# Side-chain replacements in a nanobody against a family I36 peptidase inhibitor

The target was a family I36 peptidase inhibitor from Streptosporangiaceae.

Target sequence: MLAKITTALAVAASLALTPVAAHATATTATAKPNLRACYDGKCKLTLTKSVSFRVSSRFGITRLAIAFNSSTVKVRGTGAYVSSQAVLGRGSTGSVNGIGVRILSLSGSKAVLRLSPVR

Starting nanobody, numbered sequentially along the chain: QLQLQESGPGLVKPSETLSLTCTVSGGSISSDDYSWGWIRQPPGKGLEWIGHIYYDGDHSYNPSLENRVTISVDTSKNQFSLKLSSVTAADTAVYYCARFTLDFNFKPVMDVRGQGTLVTVSS

Predicted structure:
């Protein structure tokens, strides 16, 4: 038990000697959602704050904004002559102008969403 | 790290156009997470939001000012600007450029602010 774990930890400790603290802090501080991948209304987003991004005009809007708190996700679509909004609770789905939104997980600091065209 | 610096004339004549530039350093203006814009504080009064713009050109202005305001972005210079036309003495204020995020109700919230520059409208 301990000898086997000690051997595995020694290999991991050898890897951990490469400034793990500096390495870990760099990766956790810069996670940015790929909003450009959402242009066609099909993507998975991990959000730590409100975002606003362009979407294809084929949906009748040109911009989608997403905000959230611990219990609720708001999604707003806007265009030259239109403004639409969906308000979603934890574990629910909805849509804005043919862009479906599904909450995969939600907390006060993080929202994981899946966007997909309804049609 | 991120710094915003206003530049432009501190004195503008009535009926002319107030023109300011904000230079962004320590970060890129090309951001999907943030918008860029202007607020002002007239003497003895509270802060007034003027408007904001995303790096792709989408913008929103304070309705009370929108017919006189133009905010523009120059991504190649990492700058954005304010033009306020037909100024009067009522437009005398400290002008701040700022970076904004959206709150839960999609209202702009100031994230980072410049030092501010006084613009006086006087003949």
């Amino acid at each position: 038990m301990l000898a086997k774990i000690t051997t595995a930890l020694a290999v991991a400790a050898s890897l951990a000697l490469t400034p793990v603290a500096a390495h870990a802090t760099a990766t956790t501080a810069t996670a940015k959602p790929n909003l450009r991948a959402c242009y066609d209304g099909k993507c998975k987003l991990t959000l730590t704050k409100s975002v606003s991004f362009r979407v294809s005009s084929r949906f009748g809007i040109t911009r989608l904004a997403i905000a959230f708190n611990s219990s609720t996700v708001k999604v707003r679509g806007t265009g030259a002559y239109v403004s639409s909004q969906a308000v979603l609770g934890r574990g629910s789905t909805g849509s804005v102008n043919g862009i479906g939104v599904r909450i995969l997980s939600l907390s006060g600091s993080k929202a994981v969403l899946r966007l997909s065209p309804v049609r | 790290q991120l710094q915003l610096q206003e530049s432009g004339p501190g004195l503008v004549k009535p009926s002319e156009t107030l023109s300011l530039t904000c230079t962004v350093s320590g970060g890129s203006i090309s951001s999907d997470d943030y918008s860029w814009g202007w607020i002002r504080q007239p003497p003895g009064k509270g802060l007034e939001w003027i408007g904001h713009i995303y790096y792709d050109g989408d913008h929103s202005y304070n309705p009370s000012l929108e017919n006189r305001v133009t905010i523009s972005v120059d991504t190649s210079k990492n700058q954005f600007s304010l033009k306020l036309s037909s100024v009067t003495a009522a437009d005398t204020a400290v002008y701040y450029c700022a970076r904004f995020t959206l709150d839960f109700n999609f209202k702009p919230v100031m994230d980072v602010r410049g030092q501010g520059t006084l613009v006086t409208v006087s003949s």

All structures and binding outcomes here were computed predictions, with no measured affinities behind them.

## Trial 1. Binder positions 54 and 106

The starting design, the first reference, received tryptophan in place of Tyr54 and tyrosine in place of Phe106. In CDR2, Tyr54 had rested against target Ser52 and Arg63; in CDR3, Phe106 had covered target Ala65, Ile66, Ala67, Lys74, Val75 and Arg76.

Predicted affinity was far lower, and the pair was discarded. No reliable binding pose emerged. Either enlarged side chain might have crowded the target's strands, but their effects could not be separated.

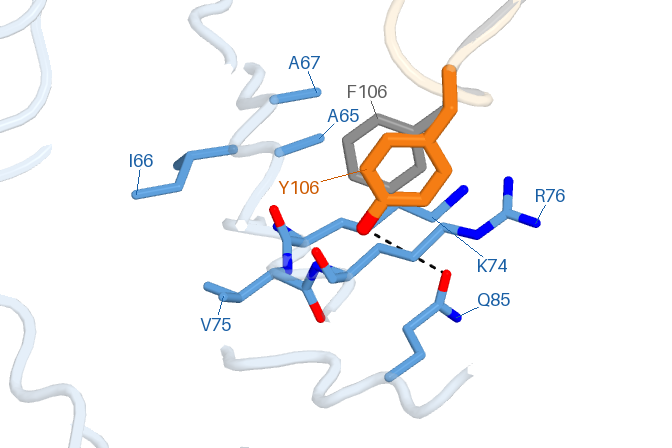
Tyrosine (orange) in place of binder Phe106 (gray), with target residues in blue, including Ala65, Ala67, Lys74 and Arg76. Here and below, any dashes link polar atoms that lie close in one sampled model; a bond that most other predictions lack is treated as absent in the text.

## Trial 2. Binder positions 32 and 105

Glutamine was put in place of Asp32 in CDR1, and leucine in place of Asn105 in CDR3. The aspartate had touched target Leu35, while the asparagine had hydrogen-bonded to target Lys74.

The variant underperformed the reference in silico. In a shifted pose, Gln32 reached target Leu35 and Phe53, and binder Phe104 gained a backbone hydrogen bond to Lys74, which Leu105 only grazed. Losing the asparagine's bond was a plausible cost, although neither replacement was tested alone.

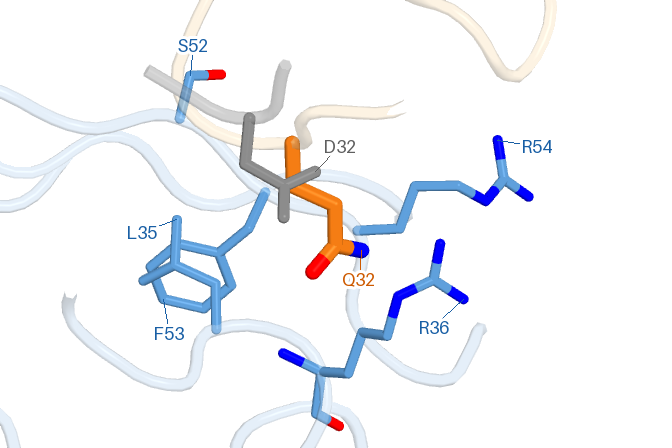
Glutamine in place of binder Asp32, with target Leu35, Ser52 and Phe53.

## Trial 3. Binder position 101

Glycine was tried in place of Thr101, a CDR3 residue that had brushed target Ser50.

The replacement was predicted to be neutral and was not kept. Gly101 made no lasting target contact, and the threonine side chain had apparently contributed little.

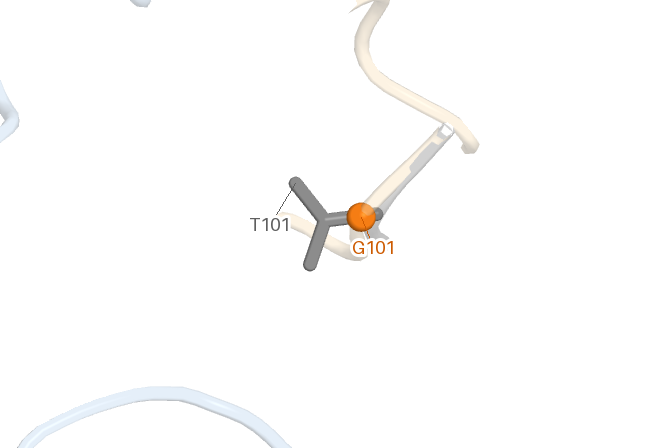
Glycine in place of binder Thr101, overlaid on the new pose, with no target residue close enough to draw.

## Trial 4. Binder position 104

Leucine was introduced in place of Phe104 in CDR3, whose ring had lain across target Ala67, Phe68, Asn69, Thr72 and Lys74.

This design ranked far lower than the reference. Leu104 still met Ala67, Phe68 and Asn69 but lost Thr72 and Lys74. Hydrophobic character alone seemed insufficient: a broad, flat ring was probably needed to span both strands.

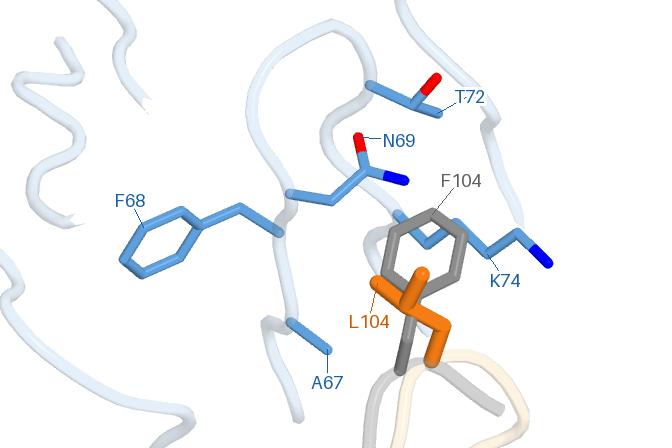
Leucine in place of binder Phe104, with target Ala67, Phe68, Asn69, Thr72 and Lys74.

## Trial 5. Binder position 55

CDR2 received asparagine in place of Tyr55, which had made only glancing contact with target Arg36.

Predicted affinity was higher, and the variant became the reference. Asn55 was equally marginal at Arg36, but the pose moved and binder Asp33 gained a backbone hydrogen bond to target Lys49. The benefit may therefore have come indirectly, from how the loops settled on the target.

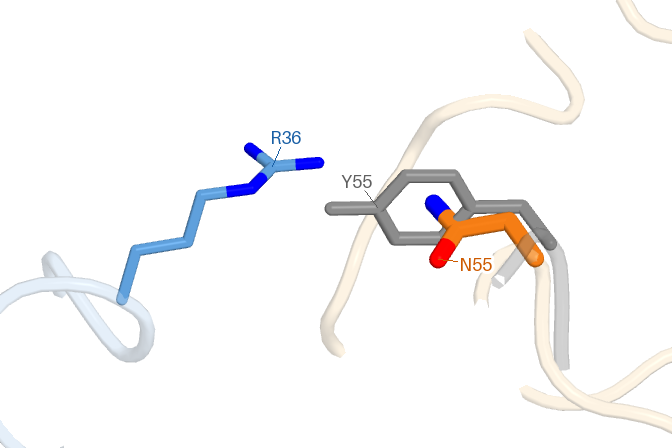
Asparagine in place of binder Tyr55, overlaid on the new pose, with target Arg36.

## Trial 6. Binder position 107

Arginine went in place of Lys107, a CDR3 residue that had scarcely reached target Ala16.

The design ranked level with the reference, so lysine stayed. Arg107 preserved the positive charge and found no stable partner, consistent with a peripheral position.

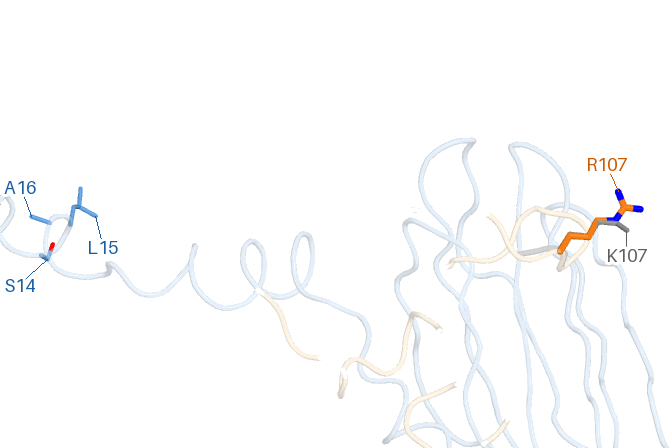
Arginine in place of binder Lys107, with target Ser14, Leu15 and Ala16.

## Trial 7. Binder position 33

Valine was tested in place of Asp33 in CDR1, which had formed a backbone hydrogen bond to target Lys49.

Predicted affinity was essentially unchanged, and the reference stood. Val33 lay against target Pro33 and Lys49 in an altered pose. Binder Asp58 gained contact with target Arg54, but salt bridges from binder Asp32 to target Arg36 and binder Asp56 to Arg54 disappeared. New packing may have offset the lost charge pairs.

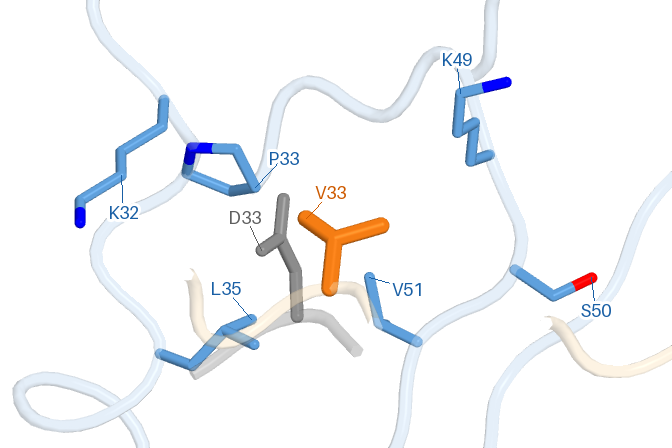
Valine in place of binder Asp33, with target Pro33, Leu35 and Lys49.

## Trial 8. Binder position 60

Alanine was put in place of Ser60, a CDR2 residue with no persistent target contact.

The variant performed like the reference in silico and was set aside. Ala60 also lacked a partner, although binder Asp33 gained packing against target Lys49. The serine hydroxyl appeared dispensable in this pose.

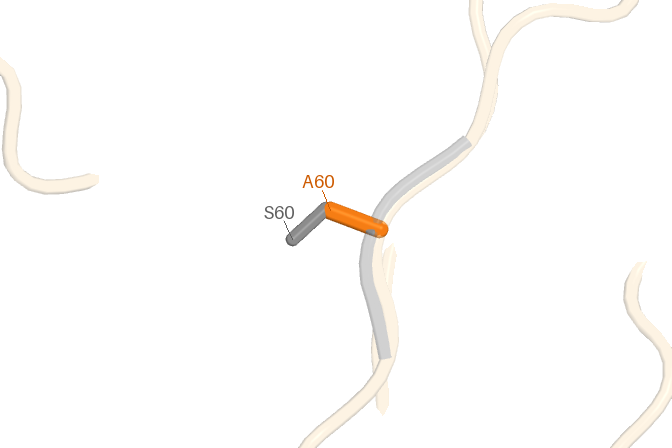
Alanine in place of binder Ser60, overlaid on the new pose, with no target residue near enough to show.

## Trial 9. Binder position 58

Tyrosine was introduced in place of Asp58 in CDR2. The aspartate had formed salt bridges with target Arg54 and Arg63 and rested against the latter.

The replacement was predicted to be beneficial and joined Asn55 in the reference. Tyr58 lay against Arg63, while the pose shifted and binder Asp56 lost its salt bridge to Arg54. An aromatic face can pack broadly against arginine, which perhaps outweighed charge pairs that had to compete with water.

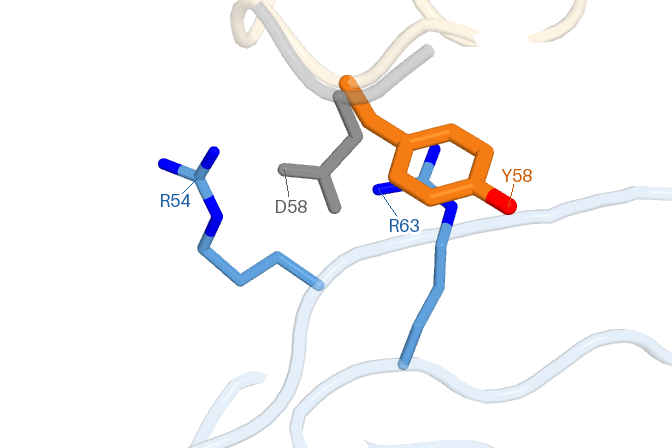
Tyrosine in place of binder Asp58, with target Arg54 and Arg63.

## Trial 10. Binder position 33

With Tyr58 present, valine was again put in place of Asp33, which still had its backbone hydrogen bond to target Lys49.

The ranking hardly moved, and aspartate was retained. The binder resettled with Val33 against target Pro33 and Lys49, suggesting another roughly even exchange of polar for nonpolar contact.

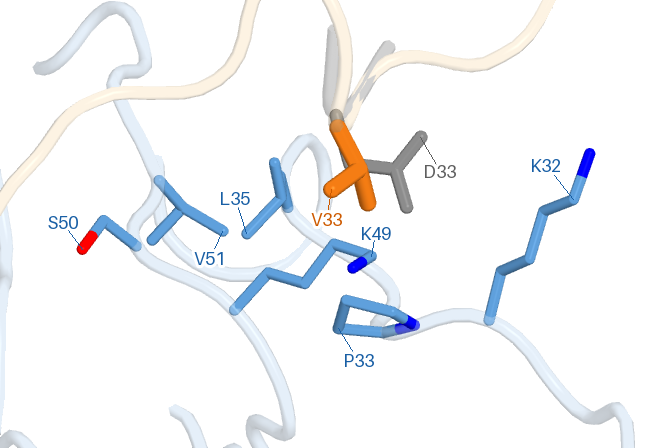
Valine in place of binder Asp33, with target Pro33, Lys49 and Val51.

## Trial 11. Binder positions 58 and 101

This trial combined aspartate in place of Tyr58 with glycine in place of Thr101. The tyrosine had leaned on target Arg63, and the threonine had skimmed target Lys49 and Ser50.

The pair ranked lower than the reference and was dropped. In the new pose, Asp58 formed a salt bridge with Arg63, Gly101 had no steady partner, and binder Asp33 gained packing and a salt bridge with target Lys49. Since glycine alone had been neutral in an earlier background, losing the ring was the likelier cause.

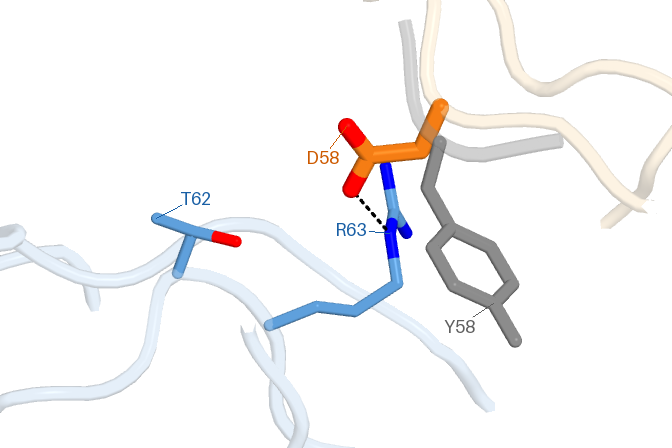
Aspartate in place of binder Tyr58, overlaid on the new pose, with target Thr62 and Arg63.

## Trial 12. Binder position 55

Tyrosine was returned in place of Asn55, which by then had no sustained target contact.

Predicted affinity was much lower, so asparagine stayed. Tyr55 also lacked a partner, but the pose changed. Binder Asp32 exchanged its salt bridge with target Arg36 for contact with target Leu35, and binder Asp33 exchanged its backbone hydrogen bond to target Lys49 for a salt bridge. Position 55 seemed to act through the placement of CDR1, since its own contacts explained nothing.

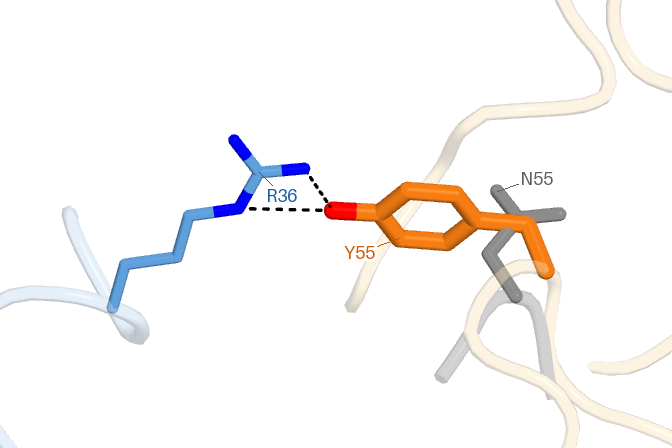
Tyrosine in place of binder Asn55, overlaid on the new pose, with target Arg36.

## Trial 13. Binder positions 33 and 55

Valine in place of Asp33 was combined with tyrosine in place of Asn55. The aspartate had made its backbone hydrogen bond to target Lys49, whereas the asparagine had no regular partner.

The combination outperformed the reference in silico and succeeded it. Val33 packed against Lys49, and Tyr55 still held no steady contact. As the pose shifted, binder Asp32 lost its salt bridge to target Arg36, settled against target Leu35 and Phe53, and formed a hydrogen bond with target Ser52, backbone to backbone.

Made separately on the same reference, the valine had been neutral and the tyrosine strongly deleterious in the predictions, so their effects were not additive. Possibly Tyr55 favored a placement of CDR1 that suited valine better than aspartate.

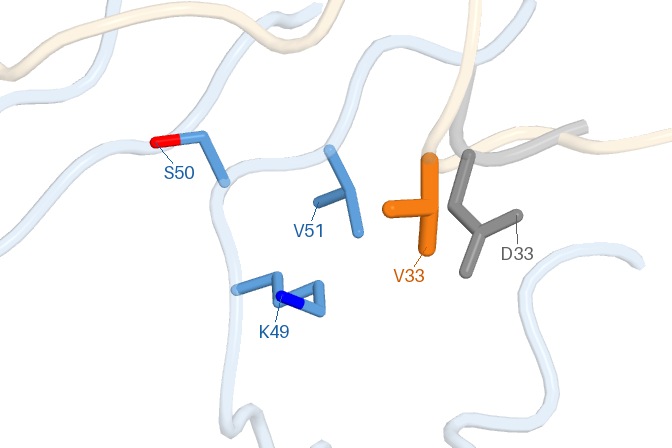
Valine in place of binder Asp33, overlaid on the new pose, with target Lys49, Ser50 and Val51.

## Trial 14. Binder position 34

CDR1 received glutamate in place of Tyr34, which had rested against target Lys49.

The replacement was predicted to be strongly deleterious and was rejected. Glu34 formed salt bridges with target Lys32 and Lys49, but the binder moved and its Asp32 lost contact with target Phe53. Pairing with flexible lysines apparently could not make up for the aromatic packing.

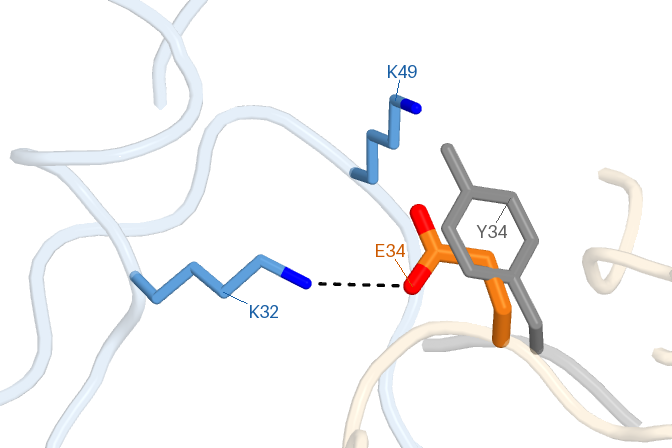
Glutamate in place of binder Tyr34, with target Lys32 and Lys49.

## Trial 15. Binder position 59

Arginine was tried in place of His59, a CDR2 residue without a consistent target partner.

The variant ranked alongside the reference and was not adopted. Arg59 likewise found no partner, which probably explained the tolerance. The pose shifted and binder Asp32 lost target Phe53 here too, suggesting that this contact alone was not decisive.

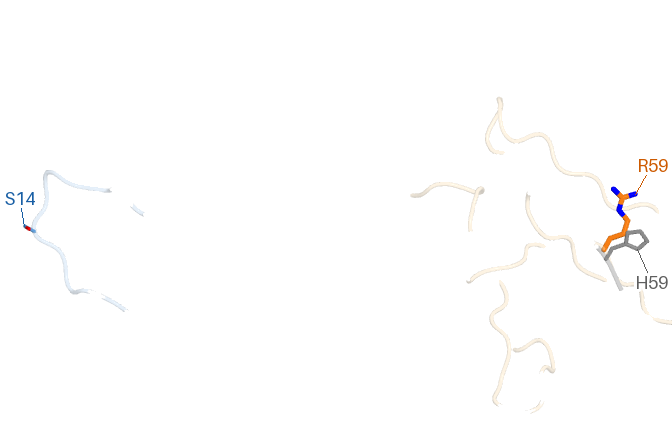
Arginine in place of binder His59, with target Ser14.

## Trial 16. Binder position 32

Valine went in place of Asp32, which had touched target Leu35 and Phe53 and shared a main-chain hydrogen bond with target Ser52.

Predicted affinity stayed about the same, and aspartate remained. Despite a shift in pose, Val32 preserved these contacts and added target Val51. The backbone bond, available to either residue, may have mattered more than the side chain.

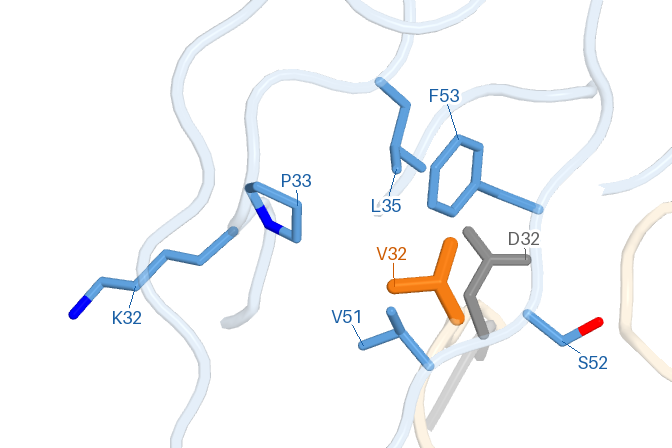
Valine in place of binder Asp32, with target Leu35, Val51, Ser52 and Phe53.

## Trial 17. Binder position 106

Aspartate was put in place of Phe106 in CDR3, whose ring had covered target Ala65, Ile66, Ala67, Lys74 and Arg76.

The variant underperformed the reference in silico by a wide margin. In a changed pose, Asp106 made only a salt bridge with Arg76. The small, charged side chain probably left a largely nonpolar patch uncovered.

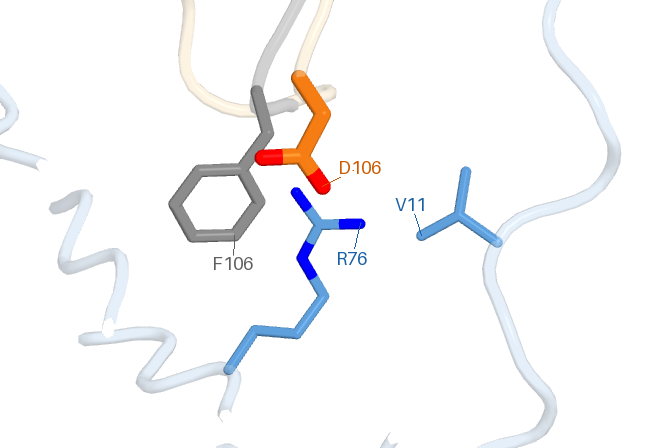
Aspartate in place of binder Phe106, overlaid on the new pose, with target Val11 and Arg76.

## The resulting design and the target's preferences

The best design came from trial 13 and ranked far higher than the start, with a confidently predicted interface. Position 55 having returned to tyrosine, it differed only by valine in place of Asp33 and tyrosine in place of Asp58.

Final sequence: QLQLQESGPGLVKPSETLSLTCTVSGGSISSDVYSWGWIRQPPGKGLEWIGHIYYDGYHSYNPSLENRVTISVDTSKNQFSLKLSSVTAADTAVYYCARFTLDFNFKPVMDVRGQGTLVTVSS

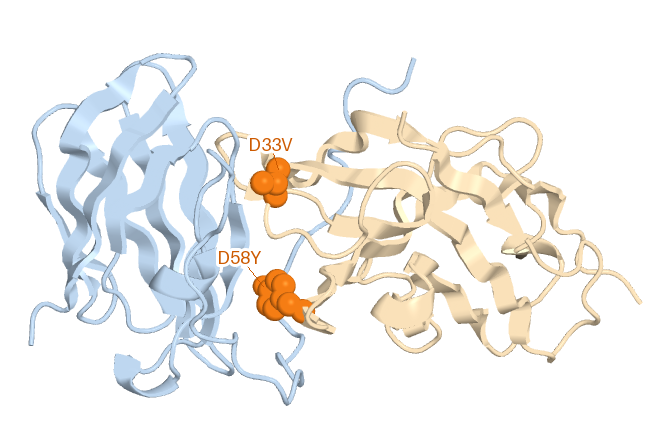
The final complex, with the target pale blue, the binder pale orange, and binder side chains Val33 and Tyr58 as orange spheres.

The predictions favored aromatic packing against the target's strands and basic side chains. Binder Phe104 and Phe106 covered the strands around target Ala67 and Lys74, binder Tyr34 met target Lys49, and binder Tyr58 met target Arg63. Nonpolar valine at binder position 33 was favored only together with Tyr55, while position 32 accepted aspartate or valine, both bonded through the backbone to target Ser52.

Other modelled contacts were not tested individually in the final pose. Binder Tyr54 touched target Ser52, and binder Asp56 formed salt bridges with target Arg54 and Arg63. Binder Ser60, Leu102 and Asn105 hydrogen-bonded to target Val11, Ser50 and Lys74, respectively.

The predictions disfavored leucine at binder position 104, enlarging the rings at 54 and 106 together, and combining Gln32 with Leu105. Above all, despite the site's many lysines and arginines, they favored rings over acidic side chains at binder positions 34, 58 and 106, even when the acids formed salt bridges.